# Side-chain preferences of a helical minibinder against NEDD8

An exposed isoleucine marks the hydrophobic patch on the β-sheet of the target, the ubiquitin-like protein NEDD8. A leucine, a valine and a histidine lie nearby, and an arginine stands at the edge. The starting design, a minibinder of 71 residues, covers this surface with its third and fourth helices. All structures and effects on binding described here come from computation, not from measurement.

Target sequence: MLIKVKTLTGKEIEIDIEPTDKVERIKERVEEKEGIPPQQQRLIYSGKQMNDEKTAADYKIQGGSVLHLVLALRGGQIHQKPDRLLLNM

Starting design: SKRRLIRRIRRYLRILARLNPDAARLMAYIVERFPEEIVEMILEDLERAESIDDIIFVHDVYLKYWLDQNQ

In silico complex, binder last:
Amino acid sequence: MLIKVKTLTGKEIEIDIEPTDKVERIKERVEEKEGIPPQQQRLIYSGKQMNDEKTAADYKIQGGSVLHLVLALRGGQIHQKPDRLLLNM
Amino acid sequence: SKRRLIRRIRRYLRILARLNPDAARLMAYIVERFPEEIVEMILEDLERAESIDDIIFVHDVYLKYWLDQNQ
């Protein structure tokens, strides 16, 4: 099934997963497309941080679902940064 | 509890407020409205911060997340 991952720059990437795929596998797919190491990735769905050991089915992810990617502070090299929103207010 | 987490985050918001008080007020508003699990994520990153730039980065990440939630 195809799902979307929305990155901090607003880019949406599509990945093909199965309901039995673990979240750690989803992060590997994101790495393949964006170059972000999985240890820097935090995936959020329905207001919950997704655990690497659980599956897409555990979070009730379906085709067309949108996951949000945020980056952990100092989890290695950072490849994406948000715009400097707060200082430009 | 979420209230305890928010109280700890407010210490970092005072630092942000010295640079931009309107930004600190917005982030306080946003943090009160996030689910507790997201507030935990924010605090984890803030407590690893080593500079004011790290604190700004963490707040920018979650501000961007907030803005994107209804997309």
């Amino acid at each position: 099934m195809l799902i979307k991952v929305k990155t901090l720059t607003g880019k949406e990437i599509e990945i093909d997963i199965e309901p039995t795929d673990k979240v750690e596998r989803i992060k590997e797919r994101v790495e393949e497309k964006e170059g972000i190491p999985p240890q820097q990735q935090r995936l959020i769905y329905s207001g919950k941080q997704m655990n690497d050991e659980k599956t897409a089915a555990d979070y009730k992810i379906q085709g067309g679902s949108v996951l949000h990617l945020v980056l952990a502070l100092r989890g290695g090299q950072i490849h994406q940064k948000p715009d400097r929103l707060l200082l430009n207010m | 509890s979420k209230r305890r987490l928010i109280r700890r985050i407010r210490r970092y918001l005072r630092i942000l407020a010295r640079l931009n008080p309107d930004a600190a007020r917005l982030m306080a508003y946003i943090v009160e409205r996030f689910p507790e699990e997201i507030v935990e994520m924010i605090l984890e990153d803030l407590e690893r911060a080593e500079s004011i730039d790290d604190i700004i980065f963490v707040h920018d990440v979650y501000l961007k997340y907030w803005l994107d939630q209804n997309q």

Every edit is made in the binder. Each mutant is built on, and compared with, the current lead, which at first is the starting design.

## 1. Met41 to Glu, Arg48 to Asn, Asp60 to Glu

The predicted effect of Met41 to Glu, Arg48 to Asn and Asp60 to Glu is strongly unfavorable for binding. In the current lead, Met41 rests on target Arg42, Ile44 and Gln49, binder Arg48 lies near target Arg42, and binder Asp60 hydrogen-bonds to the backbone of target Leu85 and Leu86. The mutant cannot be placed reliably. A carboxylate beside the hydrophobic patch may be costly, but the edits cannot be separated here.

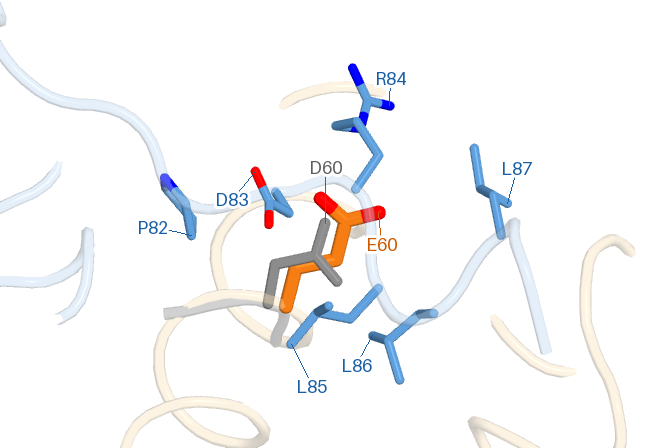
Asp60 to Glu, overlaid on the earlier pose near target Arg84, Leu85 and Leu86, with the old side chain gray, the new one orange and target residues blue. Dashes in these pictures mark polar contacts in a single prediction; a bond that most other predictions lack is treated as absent in the text.

## 2. Glu37 to Asp, Asp54 to Glu, His59 to Phe

Together, Glu37 to Asp, Asp54 to Glu and His59 to Phe reduce predicted affinity for the target. Binder residue 37 stays against target Lys48 but loses its hydrogen bond to the backbone of target Gln49. Binder residue 54 gives up a salt bridge to target Arg74 and only grazes target Leu73, while the new phenylalanine meets target Leu86 as the histidine did. The lost polar contacts are a plausible cause.

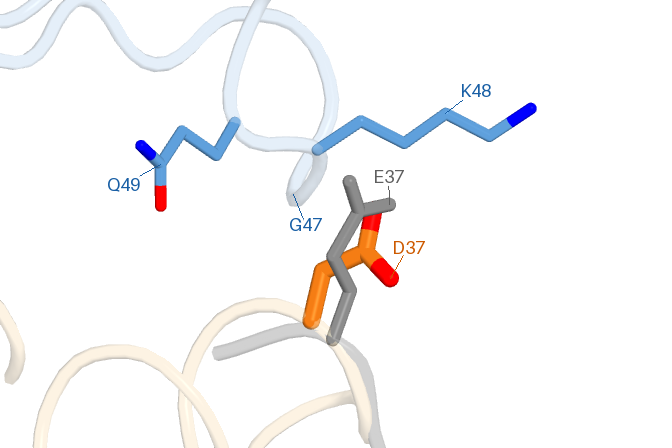
Glu37 to Asp, with target Gly47, Lys48 and Gln49.

## 3. Val61 to Ile

It would seem that Val61 to Ile leaves modelled affinity lower. The valine, on helix 4, fits among target Leu8, Val70 and Pro82, whereas the mutant has no dependable bound arrangement. Isoleucine is also hydrophobic and β-branched but is one carbon larger, which suggests that space here is limited.

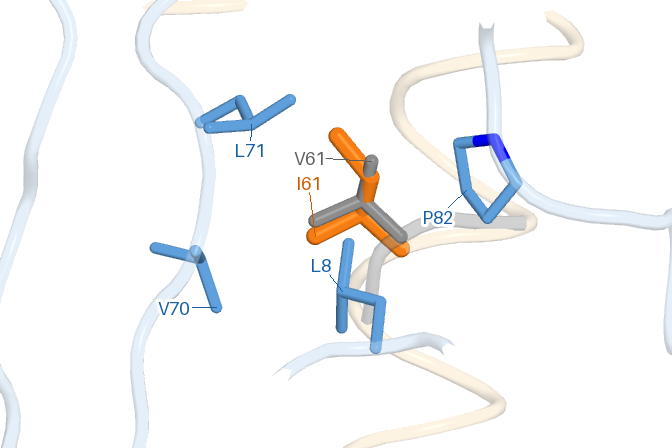
Val61 to Ile, among target Leu8, Val70 and Pro82.

## 4. Asp54 to Glu

On its own, Asp54 to Glu is computed to be unfavorable for binding. The glutamate still touches target Leu73, but the salt bridge to target Arg74 disappears, as it does in mutant 2. Binder Met41 also loses its backbone hydrogen bond to target Arg42. Since the charge is unchanged, the longer side chain probably puts the carboxylate in a less useful place.

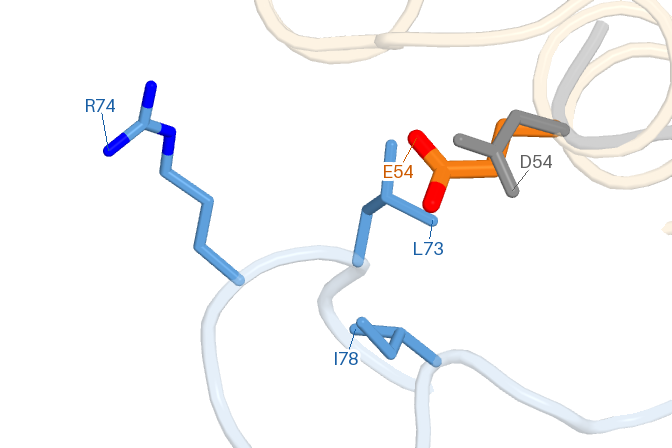
Asp54 to Glu, beside target Leu73, Arg74 and Ile78.

## 5. Glu37 to Gly, Ala49 to Leu, Lys64 to Glu

The combination of Glu37 to Gly, Ala49 to Leu and Lys64 to Glu greatly reduces expected affinity. Beforehand, binder Glu37 engages target Lys48 and Gln49, Ala49 in a binder loop brushes target Leu73, and binder Lys64 lies against target Leu8. No convincing complex emerges afterwards. Glycine may loosen helix 3, and glutamate may suit a leucine neighbour less than the long aliphatic stem of lysine does, but neither effect is isolated.

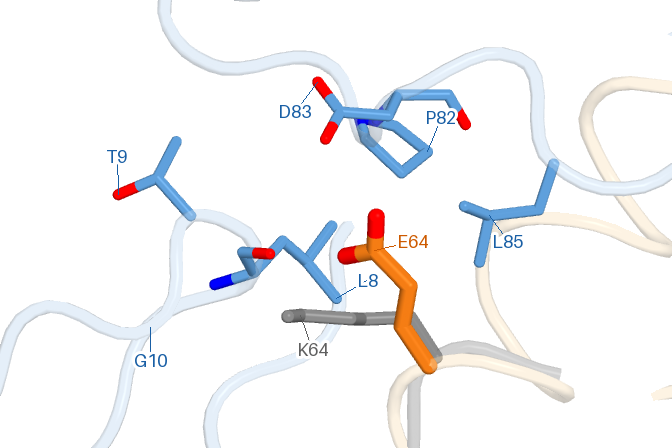
Lys64 to Glu, overlaid on the earlier pose near target Leu8, Thr9 and Asp83.

## 6. Asp45 to Leu, Val58 to Glu, Tyr65 to Ile

Asp45 to Leu, Val58 to Glu and Tyr65 to Ile appear to leave predicted affinity far lower. In the current lead, the aspartate forms a salt bridge with target Arg42, the valine touches target Leu73, and the tyrosine covers target Ile44, His68 and Val70. The mutant's position on the target is uncertain. Removing an ion pair, adding charge beside a leucine and losing an aromatic ring could each contribute.

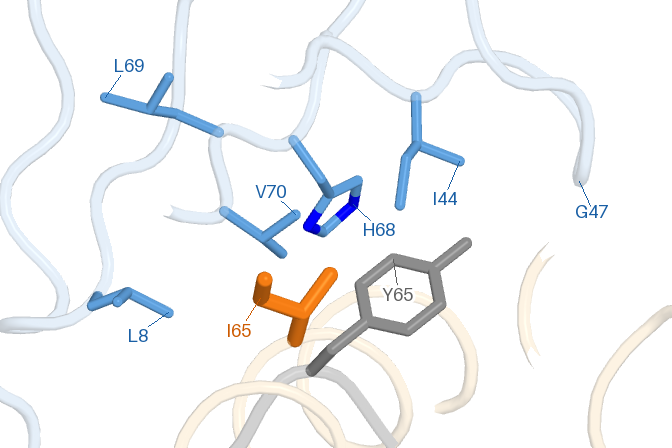
Tyr65 to Ile, overlaid on the earlier pose with target Ile44, His68 and Val70.

## 7. Phe57 to Trp

For Phe57 to Trp, the predicted effect on binding is favorable, and this mutant becomes the current lead. The phenylalanine, on helix 4, contacts target Leu73 and Pro82. Tryptophan keeps those partners and also reaches target Leu71, Ala72 and Ile78. Its broader ring probably buries more of the nonpolar surface where the target's last strand runs into a loop.

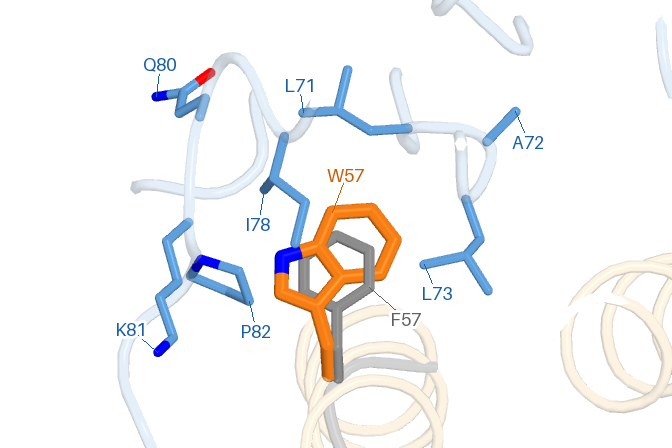
Phe57 to Trp, with target Leu71, Ala72, Leu73, Ile78 and Pro82.

## 8. Arg48 to Asn

The Arg48 to Asn substitution reduces computed affinity for the target. The edit removes a positive charge close to target Arg42, and the new residue makes a backbone hydrogen bond to target Arg74, both of which look helpful. Elsewhere, packing is lost between binder Glu37 and target Gln49, and between binder Asp60 and target Leu86. The local contacts do not explain the result.

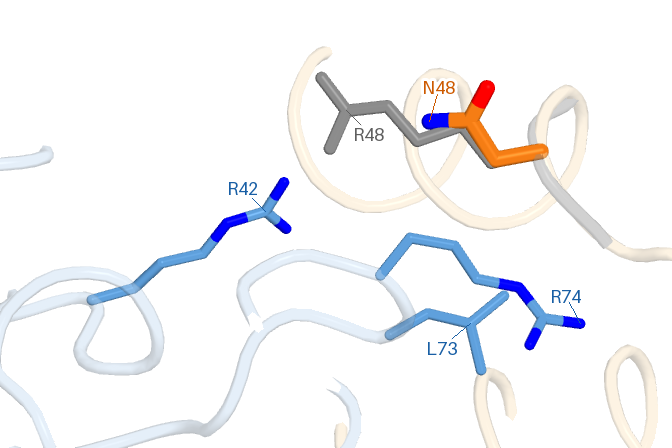
Arg48 to Asn, near target Arg42, Leu73 and Arg74.

## 9. Met41 to Phe

It would seem that Met41 to Phe leaves modelled affinity much lower. The methionine extends from helix 3 to lie among target Arg42, Ile44 and Gln49, and with phenylalanine no trustworthy placement is found. Hydrophobicity alone is apparently insufficient, perhaps because a rigid ring cannot follow a surface that a slender, flexible chain can.

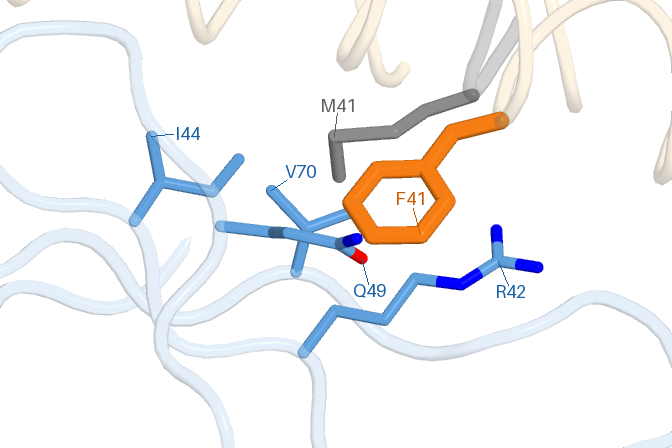
Met41 to Phe, among target Arg42, Ile44, Gln49 and Val70.

## 10. Tyr65 to Gln

The computed effect of Tyr65 to Gln is highly unfavorable for binding. The tyrosine spans target Ile44, His68 and Val70, while the glutamine mutant has no well-defined binding mode. A smaller, polar amide is presumably a poor cover for this patch. A need for a broad ring would also fit mutant 6, although isoleucine there comes with other edits.

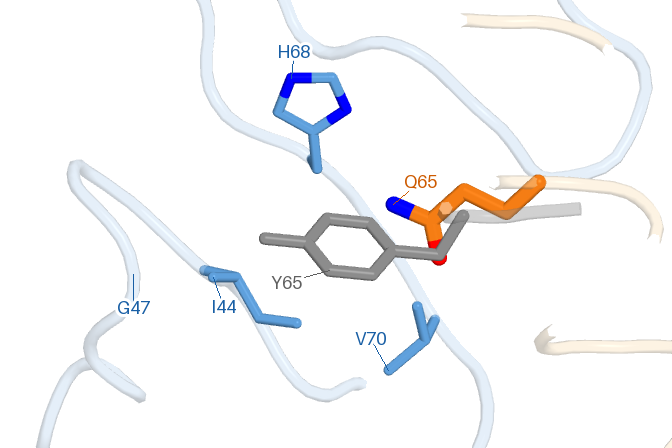
Tyr65 to Gln, overlaid on the earlier pose with target Ile44, Gly47, His68 and Val70.

## 11. Met41 to Gln

The Met41 to Gln substitution sharply reduces predicted affinity. Glutamine roughly matches methionine in length and flexibility, but it would bring a polar amide up to target Ile44, and the complex can no longer be modelled with confidence. Taken with the phenylalanine and glutamate mutants, this suggests that the position needs a side chain that is both nonpolar and pliable.

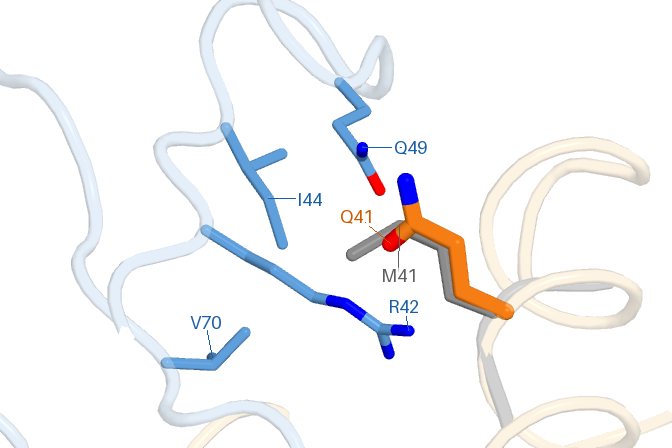
Met41 to Gln, overlaid on the earlier pose with target Arg42, Ile44 and Gln49.

## 12. Trp57 to Ile

Trp57 to Ile appears to leave expected affinity far lower. The tryptophan lies across target Leu71, Ala72, Leu73, Ile78 and Pro82, and without it the binder finds no reliable seat. Compact isoleucine probably cannot span these residues. The predicted order of tryptophan, then phenylalanine, then isoleucine is consistent with a preference for a large, flat surface.

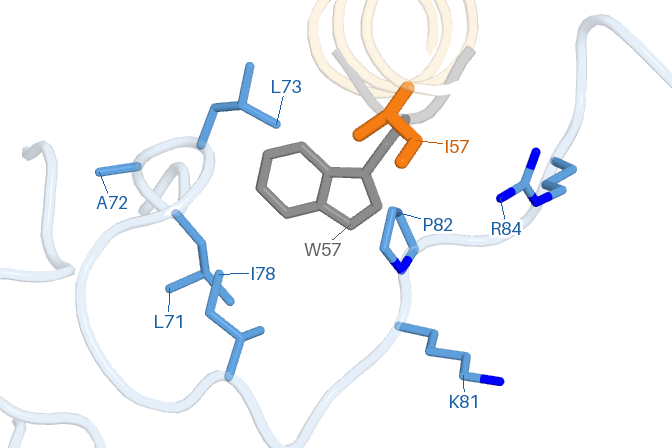
Trp57 to Ile, with target Leu71, Leu73, Ile78 and Pro82.

## 13. Asp68 to Ile

Asp68 to Ile is predicted to be strongly favorable for binding, and it joins Trp57 in the current lead. Old and new side chains alike lie against target Lys6. Elsewhere, binder Asp60 trades packing on target Leu86 for packing on target Leu85 and a hydrogen bond to its backbone, and binder Lys64 gains a hydrogen bond to the backbone of target Asp83.

An acid might seem the natural partner for lysine, but the aspartate makes no salt bridge here. Isoleucine may better suit the lysine's hydrocarbon stem, though the more distant adjustments could also contribute.

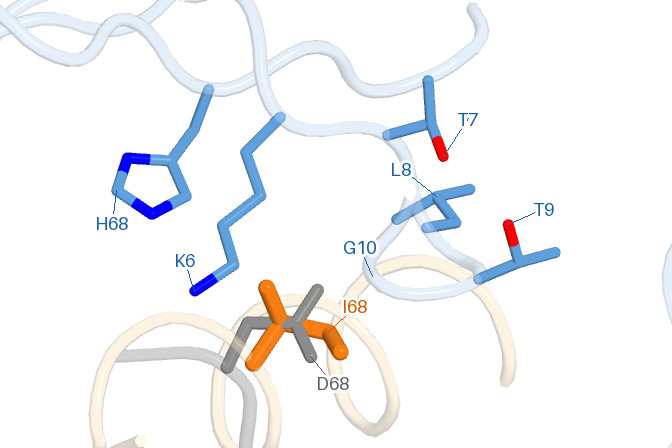
Asp68 to Ile, beside target Lys6, Leu8 and His68.

## 14. Glu37 to Asp, Val61 to Thr, Gln69 to Val

Jointly, Glu37 to Asp, Val61 to Thr and Gln69 to Val enhance modelled affinity, and all three pass into the current lead. The aspartate retains contact with target Lys48 and the hydrogen bond to the backbone of target Gln49. The threonine keeps target Leu8 but not target Val70, and the new valine touches target His68 as the glutamine did.

The binder also shifts, bringing its Pro35 onto target Gly47, while its Asn20, Ala23 and Leu26 lose their contacts with target Leu86 or Met89. The gain cannot be assigned to any one edit.

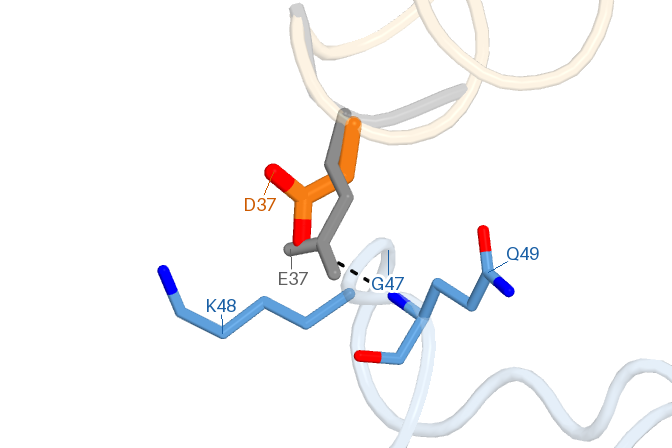
Glu37 to Asp near target Gly47, Lys48 and Gln49, with the previous binder overlaid on the new pose.

## 15. Glu44 to Asp, Ser51 to Thr, Tyr65 to Gln

It would seem that Glu44 to Asp, Ser51 to Thr and Tyr65 to Gln leave computed affinity much lower. Binder Glu44 forms a salt bridge with target Arg42, whereas binder Ser51 sits in a loop with no lasting target contact. The mutant cannot be positioned with any certainty. Removing the tyrosine from the hydrophobic patch could suffice, given mutant 10, so little can be inferred about the other edits.

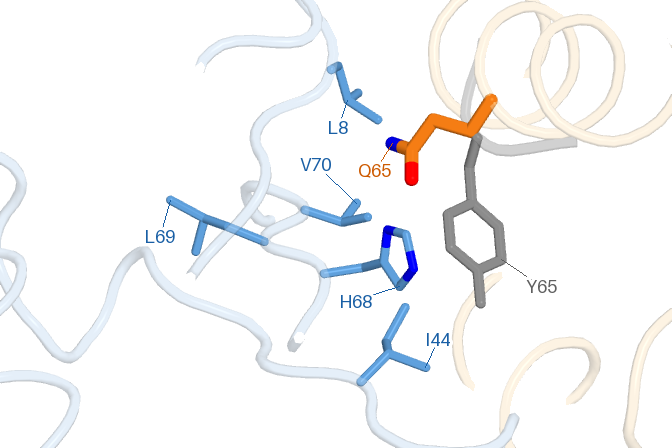
Tyr65 to Gln, overlaid on the earlier pose with target Leu8, Ile44, His68 and Val70.

## 16. Arg11 to Ile

The predicted effect of Arg11 to Ile is about neutral for binding, and the edit is not carried forward. Neither side chain at this position on helix 1 makes persistent contact with the target, which probably explains why so large a chemical change matters so little.

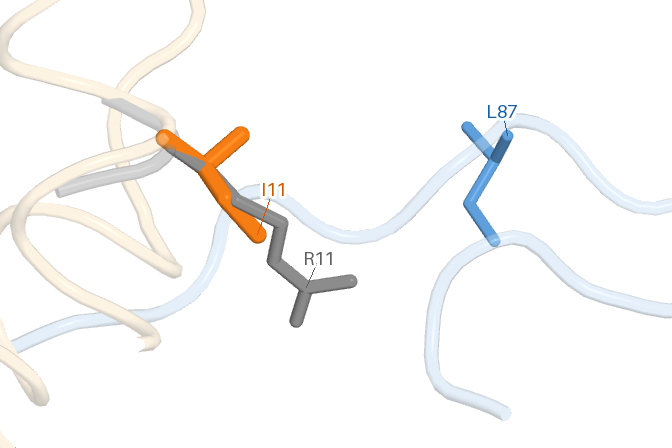
Arg11 to Ile, with target Leu87.

## The final design and what NEDD8 favors

The best design overall is mutant 14, which carries Glu37 to Asp, Phe57 to Trp, Val61 to Thr, Asp68 to Ile and Gln69 to Val. Its interface is modelled with confidence, and its predicted binding is far better than that of the starting design.

Final sequence: SKRRLIRRIRRYLRILARLNPDAARLMAYIVERFPEDIVEMILEDLERAESIDDIIWVHDTYLKYWLIVNQ

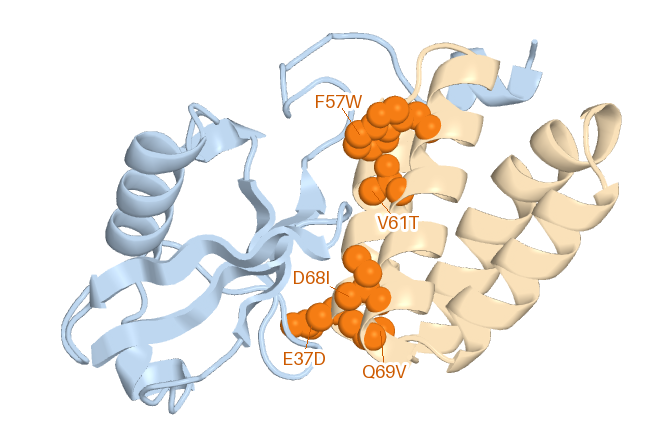
The whole final complex, with the target pale blue, the binder pale orange and side chains that differ from the start as orange spheres.

The predictions favor a nonpolar centre with closely matched shapes. On the binder, this means flexible Met41 against target Ile44, aromatic Tyr65 across target Ile44, His68 and Val70, and broad Trp57 on target Ala72 and Leu73. They also favor hydrophobic Ile68 beside target Lys6 and Leu8, and a small residue at binder position 61, where threonine is accepted in the company of other edits.

Around this centre, the favored design keeps acids facing the target's arginines: binder Glu44 and Asp45 pair with target Arg42, and binder Glu50 and Asp54 with target Arg74. Binder Arg48 is worth retaining despite the nearby positive charge, and in the final model it hydrogen-bonds to the backbone of target Leu73 and Gln77. The predictions argue against a rigid ring or polar group at binder position 41, a longer acid at 54, a compact aliphatic side chain at 57, added bulk at 61 and loss of the ring at 65.